# Editing a minibinder against a YbjN domain protein

A phenylalanine sits on a loop of our target, with an arginine close by on either side. The target is a YbjN domain-containing protein from Actinomycetes, and our binder was a helical miniprotein of 63 residues. Every structure and outcome here was computed, and none was measured in a lab.

The target: MTEPLCATLIERYLCTRGRRYFRGQHDGEFFFVTDAHPQRLHVHLEISPAHPEVFAIRVAPACFFPAGDRALLARFADRWNTQRRGVTAIVHNSSDPQRIGVTAYKSQWIAGPVDFSEFAVFVDRAIGASIELFGELNRVAELPQTPPLMRDAG

The starting binder: MNYEEFQEKAKEAKNKKGLKKLKKYIKKNAKSKEDYRELVRYAIDYLIDEHDFTEEQLKILFQ

Binder helix 3 lay across the target's strands, and helix 4 rested on that phenylalanine, Phe22. A script chose the edits, and each mutant was compared with the best design so far, the baseline. Edited residues are always the binder's, and the partners they touch are the target's.

## K33V + L58A

Lys33 in helix 3 grazed Glu46, while Leu58 in helix 4 rested on Phe22. What was modeled here appeared to impair binding severely. No reliable pose emerged. Alanine may have left Phe22 poorly covered, though the two edits could not be separated.

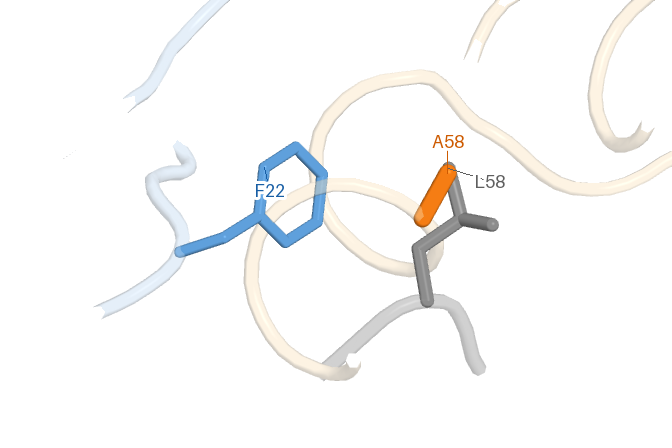
L58A beside Phe22, overlaid on the earlier pose, with the old side chain gray, the new one orange and target residues blue. The close-ups each come from a single predicted structure, whose polar contacts are dashed; the discussion ignores those that don't recur across predictions.

## Y42A + D45R + D49A

In helix 3, Tyr42 lay against Ala62 and Phe64. Asp45 and Asp49 both formed salt bridges with Arg40, and Asp45 also hydrogen-bonded to His42. These edits were expected to lower affinity sharply. The binder found no convincing placement, plausibly because Arg40 lost both acids and faced another positive charge.

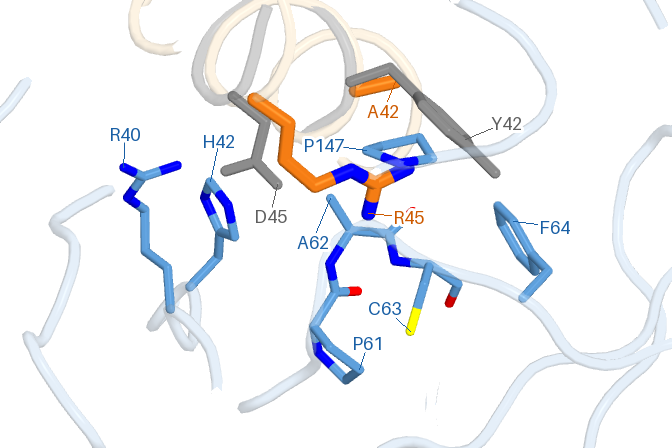
D45R and Y42A overlaid on the earlier pose, near Arg40, His42, Ala62 and Phe64.

## Q7F + E50Q

Gln7 in helix 1 touched Met150, and Glu50 in helix 3 had no lasting partner. Given this pair, the model expected diminished binding. The pose became uncertain, for reasons the contacts did not reveal.

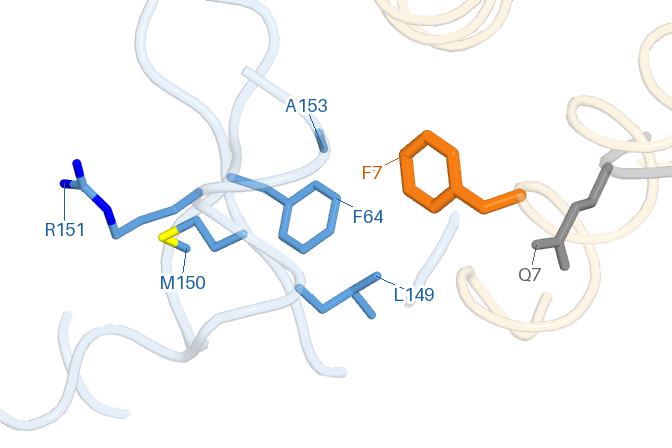
Q7F near Phe64 and Met150.

## E38I + D49Q + L58Q

Glu38 in helix 3 leaned on Phe64, Asp49 paired with Arg40, and Leu58 covered Phe22. Modeled binding fell steeply, with no dependable pose. Losing a charge pair and putting a polar amide against an aromatic ring could both have contributed.

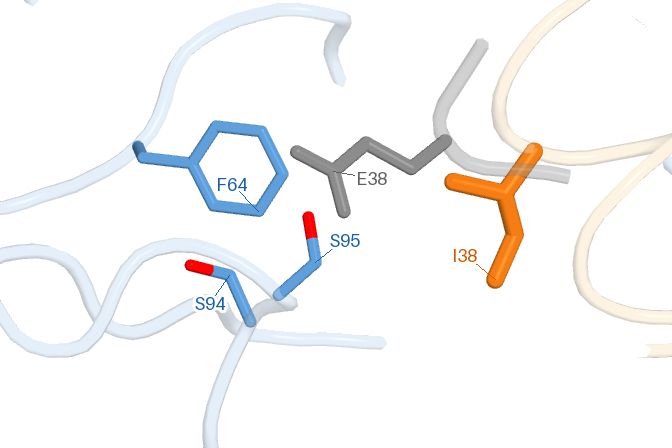
E38I overlaid on the earlier pose, near Phe64, Ser94 and Ser95.

## R41Y + Y42W

Arg41, midway along helix 3, touched His42, Ala60 and Ala62 and hydrogen-bonded to the Pro61 backbone. Its neighbor Tyr42 met Ala62 and Phe64. The pair was expected to raise affinity, and became the baseline.

The pose shifted. Tyr41 lay against Phe31, His42 and Ala60, Trp42 only brushed Ala62, and binder Glu55 gained a salt bridge to Arg20. An aromatic ring may have suited this strand surface better than a charge, although neither edit was tested alone.

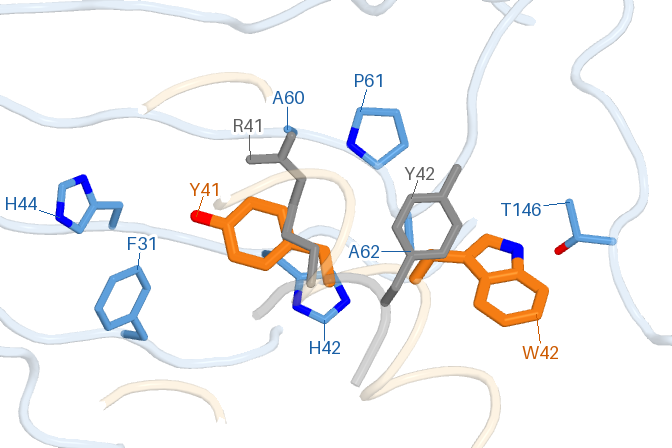
R41Y and Y42W near Phe31, His42, Ala60 and Ala62.

## E38D + D45P + L58F

Glu38 now touched Phe64 and His92, Asp45 held Arg40 and His42, and Leu58 still met Phe22. Given these edits, the model expected much weaker binding. It could not settle the complex. Proline was my chief suspect, since it removes the acid and tends to break helices.

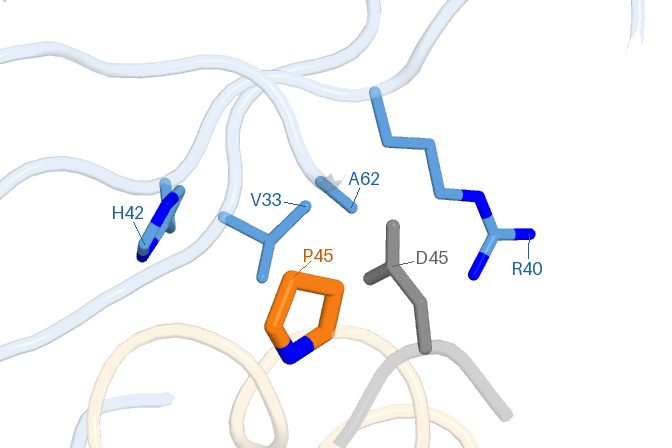
D45P near Arg40 and His42.

## Y41V

Tyr41 spanned Phe31, His42 and Ala60. The modeled valine appeared to impair binding. It kept Phe31 and His42 but lost Ala60, while binder Asp49 picked up Arg151. Its branched shape may have fitted this surface less well than a flat ring.

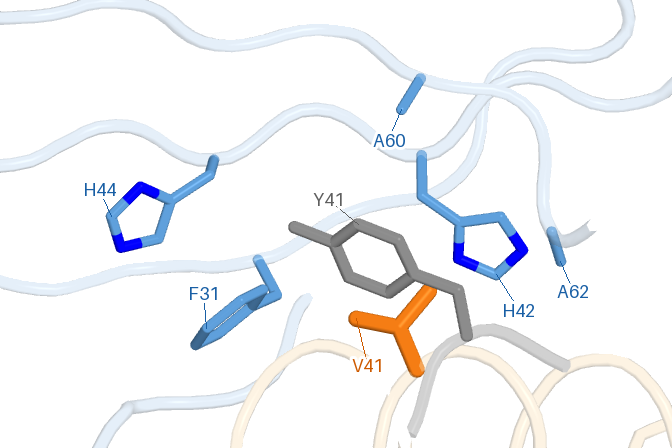
Y41V near Phe31, His42 and Ala60.

## Y3W + E55D

Tyr3 in helix 1 touched Phe64, Asp96 and Arg99, and Glu55 in helix 4 met Phe22 and paired with Arg20. These edits were expected to leave affinity about intact, so the baseline stayed. In a shifted pose, Trp3 kept only Phe64, but Asp55 preserved the salt bridge, suggesting that either acid could reach.

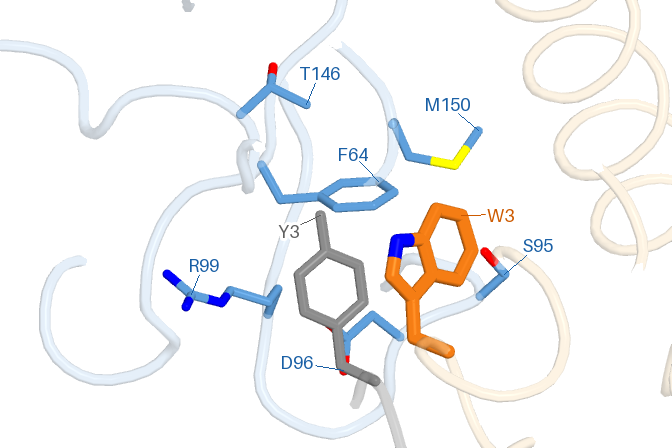
Y3W near Phe64, Asp96 and Arg99.

## Y41W

Again we started from Tyr41 on Phe31, His42 and Ala60. Given tryptophan, the model expected greatly diminished binding. No trustworthy pose remained, perhaps because the double ring was too bulky here.

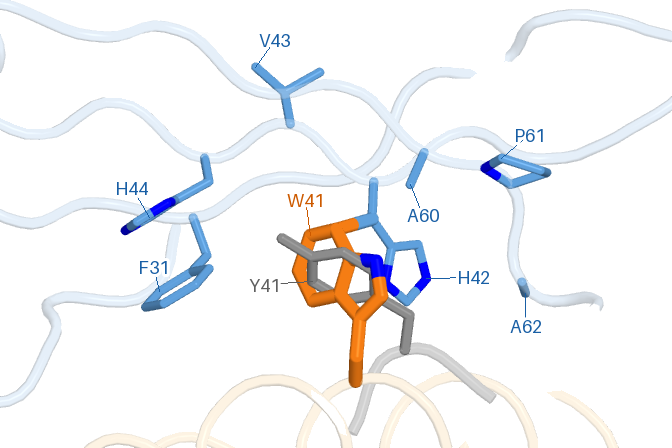
Y41W near Phe31, His42 and Ala60.

## D49E

Asp49, late in helix 3, paired with Arg40. Modeling glutamate there appeared to leave binding essentially unaffected, and we kept the aspartate. The longer acid paired with Arg151 instead, apparently trading one salt bridge for another.

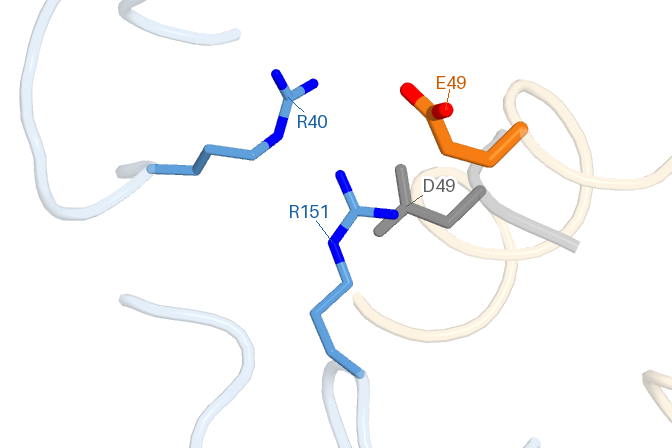
D49E with Arg40 and Arg151.

## D45Y

Asp45 sat against Ala62, paired with Arg40 and hydrogen-bonded to His42. Tyrosine was expected to lower affinity drastically. The complex no longer had a clear arrangement. This edit stood alone, so it pointed directly at position 45, where a compact acid probably served both polar partners as a large neutral ring could not.

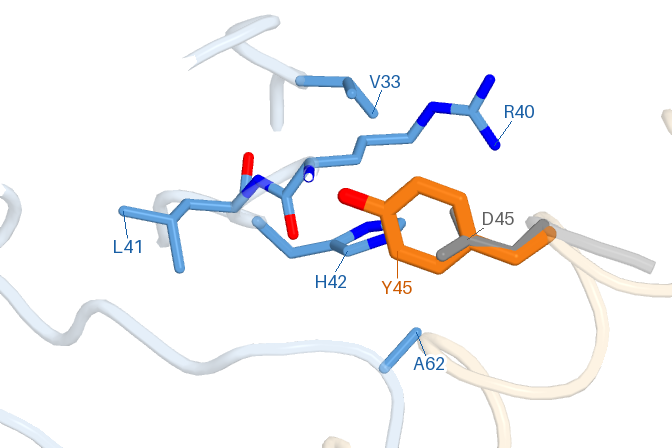
D45Y overlaid on the earlier pose, near Arg40, His42 and Ala62.

## K59Q

Lys59 in helix 4 lay against Phe22. Given glutamine, the model expected improved binding, and this mutant became the baseline. Gln59 kept Phe22, reached Arg23 and hydrogen-bonded to its backbone. That bond likely helped, as may removing a positive charge beside an arginine-bearing loop.

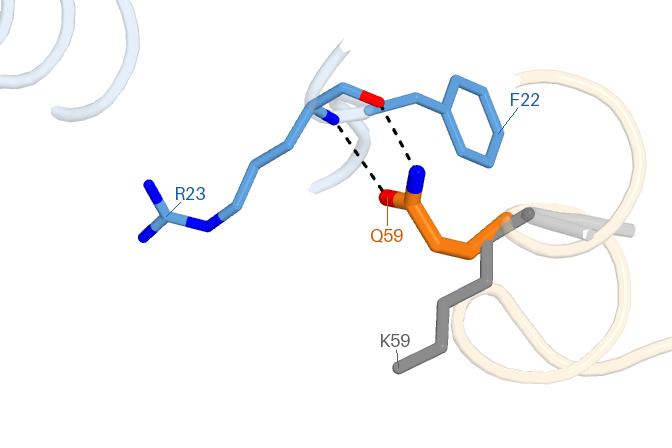
K59Q with Phe22 and Arg23.

## T54Y + Q63F

These loop residues made only glancing contact, Thr54 with Arg20 and Gln63 with Gln25. The modeled aromatics appeared to weaken binding. Tyr54 found no steady partner, while Phe63 touched Gly24. Far away, binder Met1 and Tyr3 lost backbone hydrogen bonds to Ser95 and Asp96, which may have outweighed that contact.

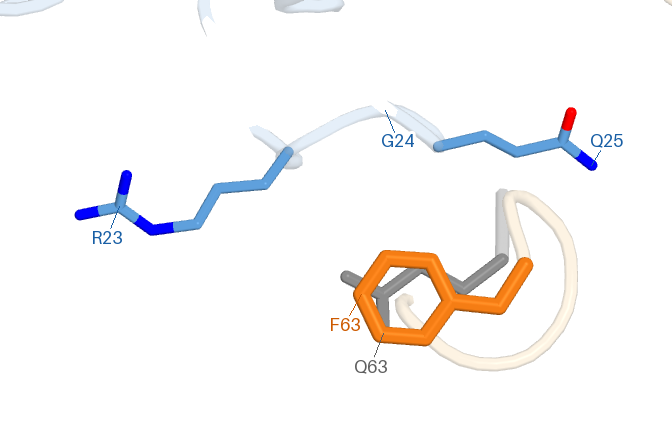
Q63F near Arg23, Gly24 and Gln25.

## K31S + E38G

Lys31, in the loop before helix 3, touched Ser95. Glu38 lay against Phe64 and hydrogen-bonded to His92 and Thr103. The pair was expected to raise affinity, and we carried it forward.

Ser31 kept Ser95, Gly38 hardly reached Phe64, and the pose shifted. Notice that the gain came despite lost hydrogen bonds. Smaller residues may have let the helix settle better, but neither edit could claim the credit.

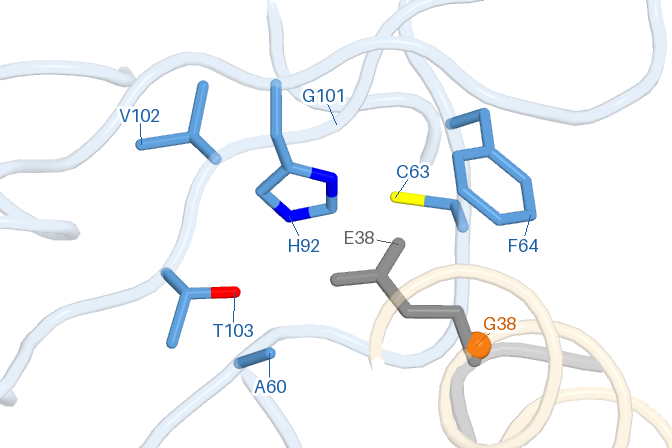
E38G near Phe64, His92 and Thr103.

## S31H + Y41W

Ser31 touched Ser95, and Tyr41 covered Phe31, His42, Ala60 and now Ala62. Given these edits, the model expected far poorer binding. Yet His31 made a backbone hydrogen bond to Ser95, and Trp41 reached His44 and Arg58 while losing Ala62. Binder Arg37 also pressed on Arg58, like charge against like. The earlier Y41W result made tryptophan the likelier culprit.

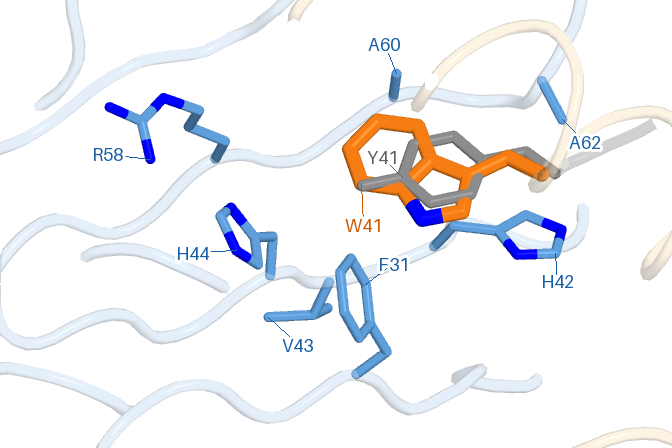
Y41W near Phe31, His42, His44 and Arg58.

## Y46W + L58I

Tyr46 in helix 3 had no regular partner by now, and Leu58 rested on Phe22. Modeled binding appeared about unchanged, so neither edit was kept. Trp46 also went unpartnered, and Ile58 maintained the Phe22 contact, as one might expect from a similar hydrophobic side chain.

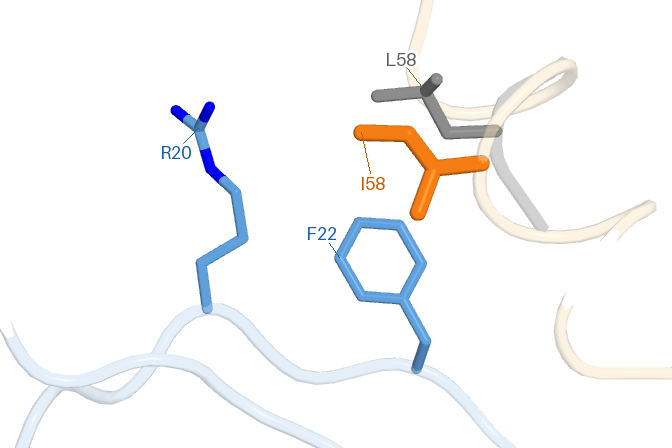
L58I near Arg20 and Phe22.

## N29G + Y41A

Asn29 in helix 2 skimmed Ser95, and Tyr41 covered Phe31, His42, Ala60 and Ala62. The pair was expected to leave affinity roughly intact, and the baseline stood. Ala41 touched only His42, but the pose shifted and the Gly29 backbone hydrogen-bonded to Ser95. That may have compensated, so the tyrosine was evidently not indispensable.

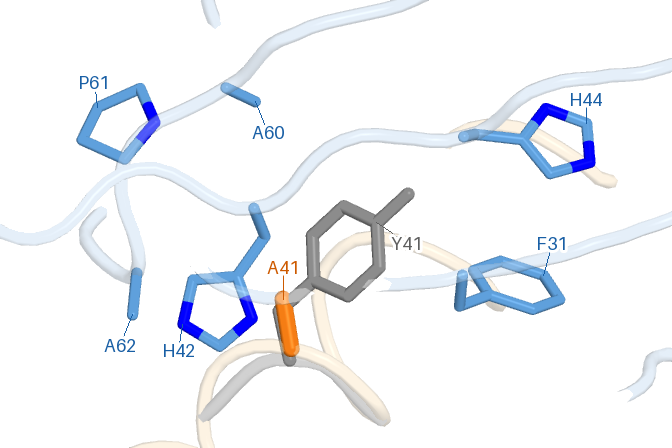
Y41A near Phe31, His42 and Ala60.

## Q7L + W42I + F62Y

Gln7 no longer had a steady partner, Trp42 touched Pro148, and Phe62 in helix 4 lay against Phe22 and Phe31. Given all three edits, the model expected improved binding, and they were kept.

Leu7 made no lasting contact, Tyr62 retained both phenylalanines, and Ile42 regained Ala62 and Phe64. Binder Ile48 also met Arg40. Restored hydrophobic packing at position 42 was a plausible explanation, though it was not isolated.

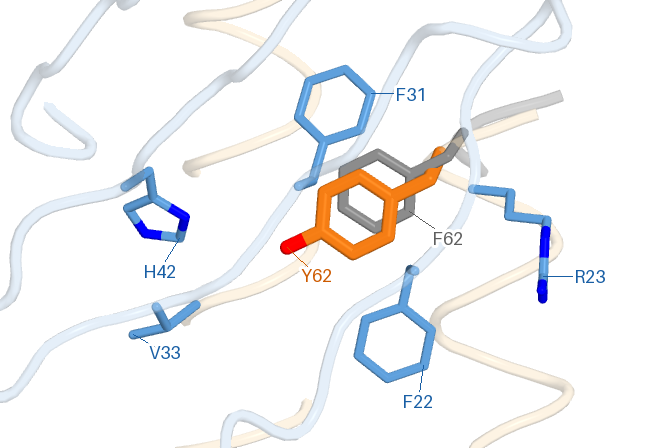
F62Y near Phe22, Arg23 and Phe31.

## What this target wants

That mutant was the best overall, with a confidently modeled interface and predicted binding far better than the start. It carried Q7L + K31S + E38G + R41Y + Y42I + K59Q + F62Y.

The final binder: MNYEEFLEKAKEAKNKKGLKKLKKYIKKNASSKEDYRGLVYIAIDYLIDEHDFTEEQLQILYQ

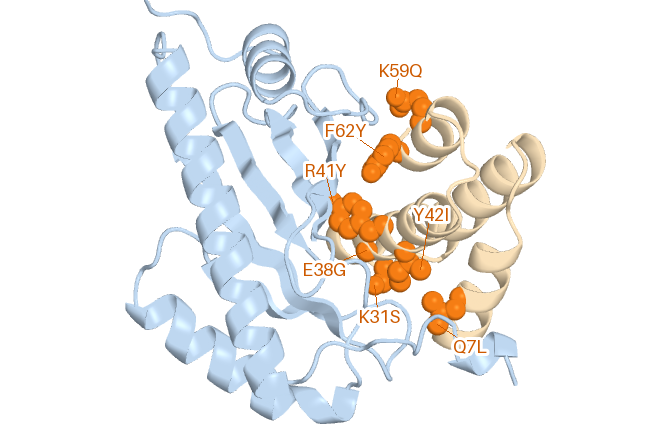
The final complex, with the target pale blue, the binder pale orange and the changed side chains as orange spheres.

On helix 3, the predictions favored aspartate at 45 for target Arg40 and His42, with another acid at 49. They favored tyrosine at 41 over Phe31, His42 and Ala60, though alanine passed alongside N29G. Isoleucine at 42, against Ala62 and Phe64, and small residues at 31 and 38 did well, but only in combinations.

Around target Phe22, they favored leucine or isoleucine at 58, an aromatic at 62, an acid at 55 for Arg20, and glutamine at 59 for the Arg23 backbone. Binder Met1, Tyr3, Ser31 and Asp35 held the target loop containing Ser95 and Asp96.

The predictions argued against replacing Asp45 and against tryptophan or valine at 41. Less certainly, they disfavored alanine, glutamine or phenylalanine at 58, and aromatics at 54 and 63 together.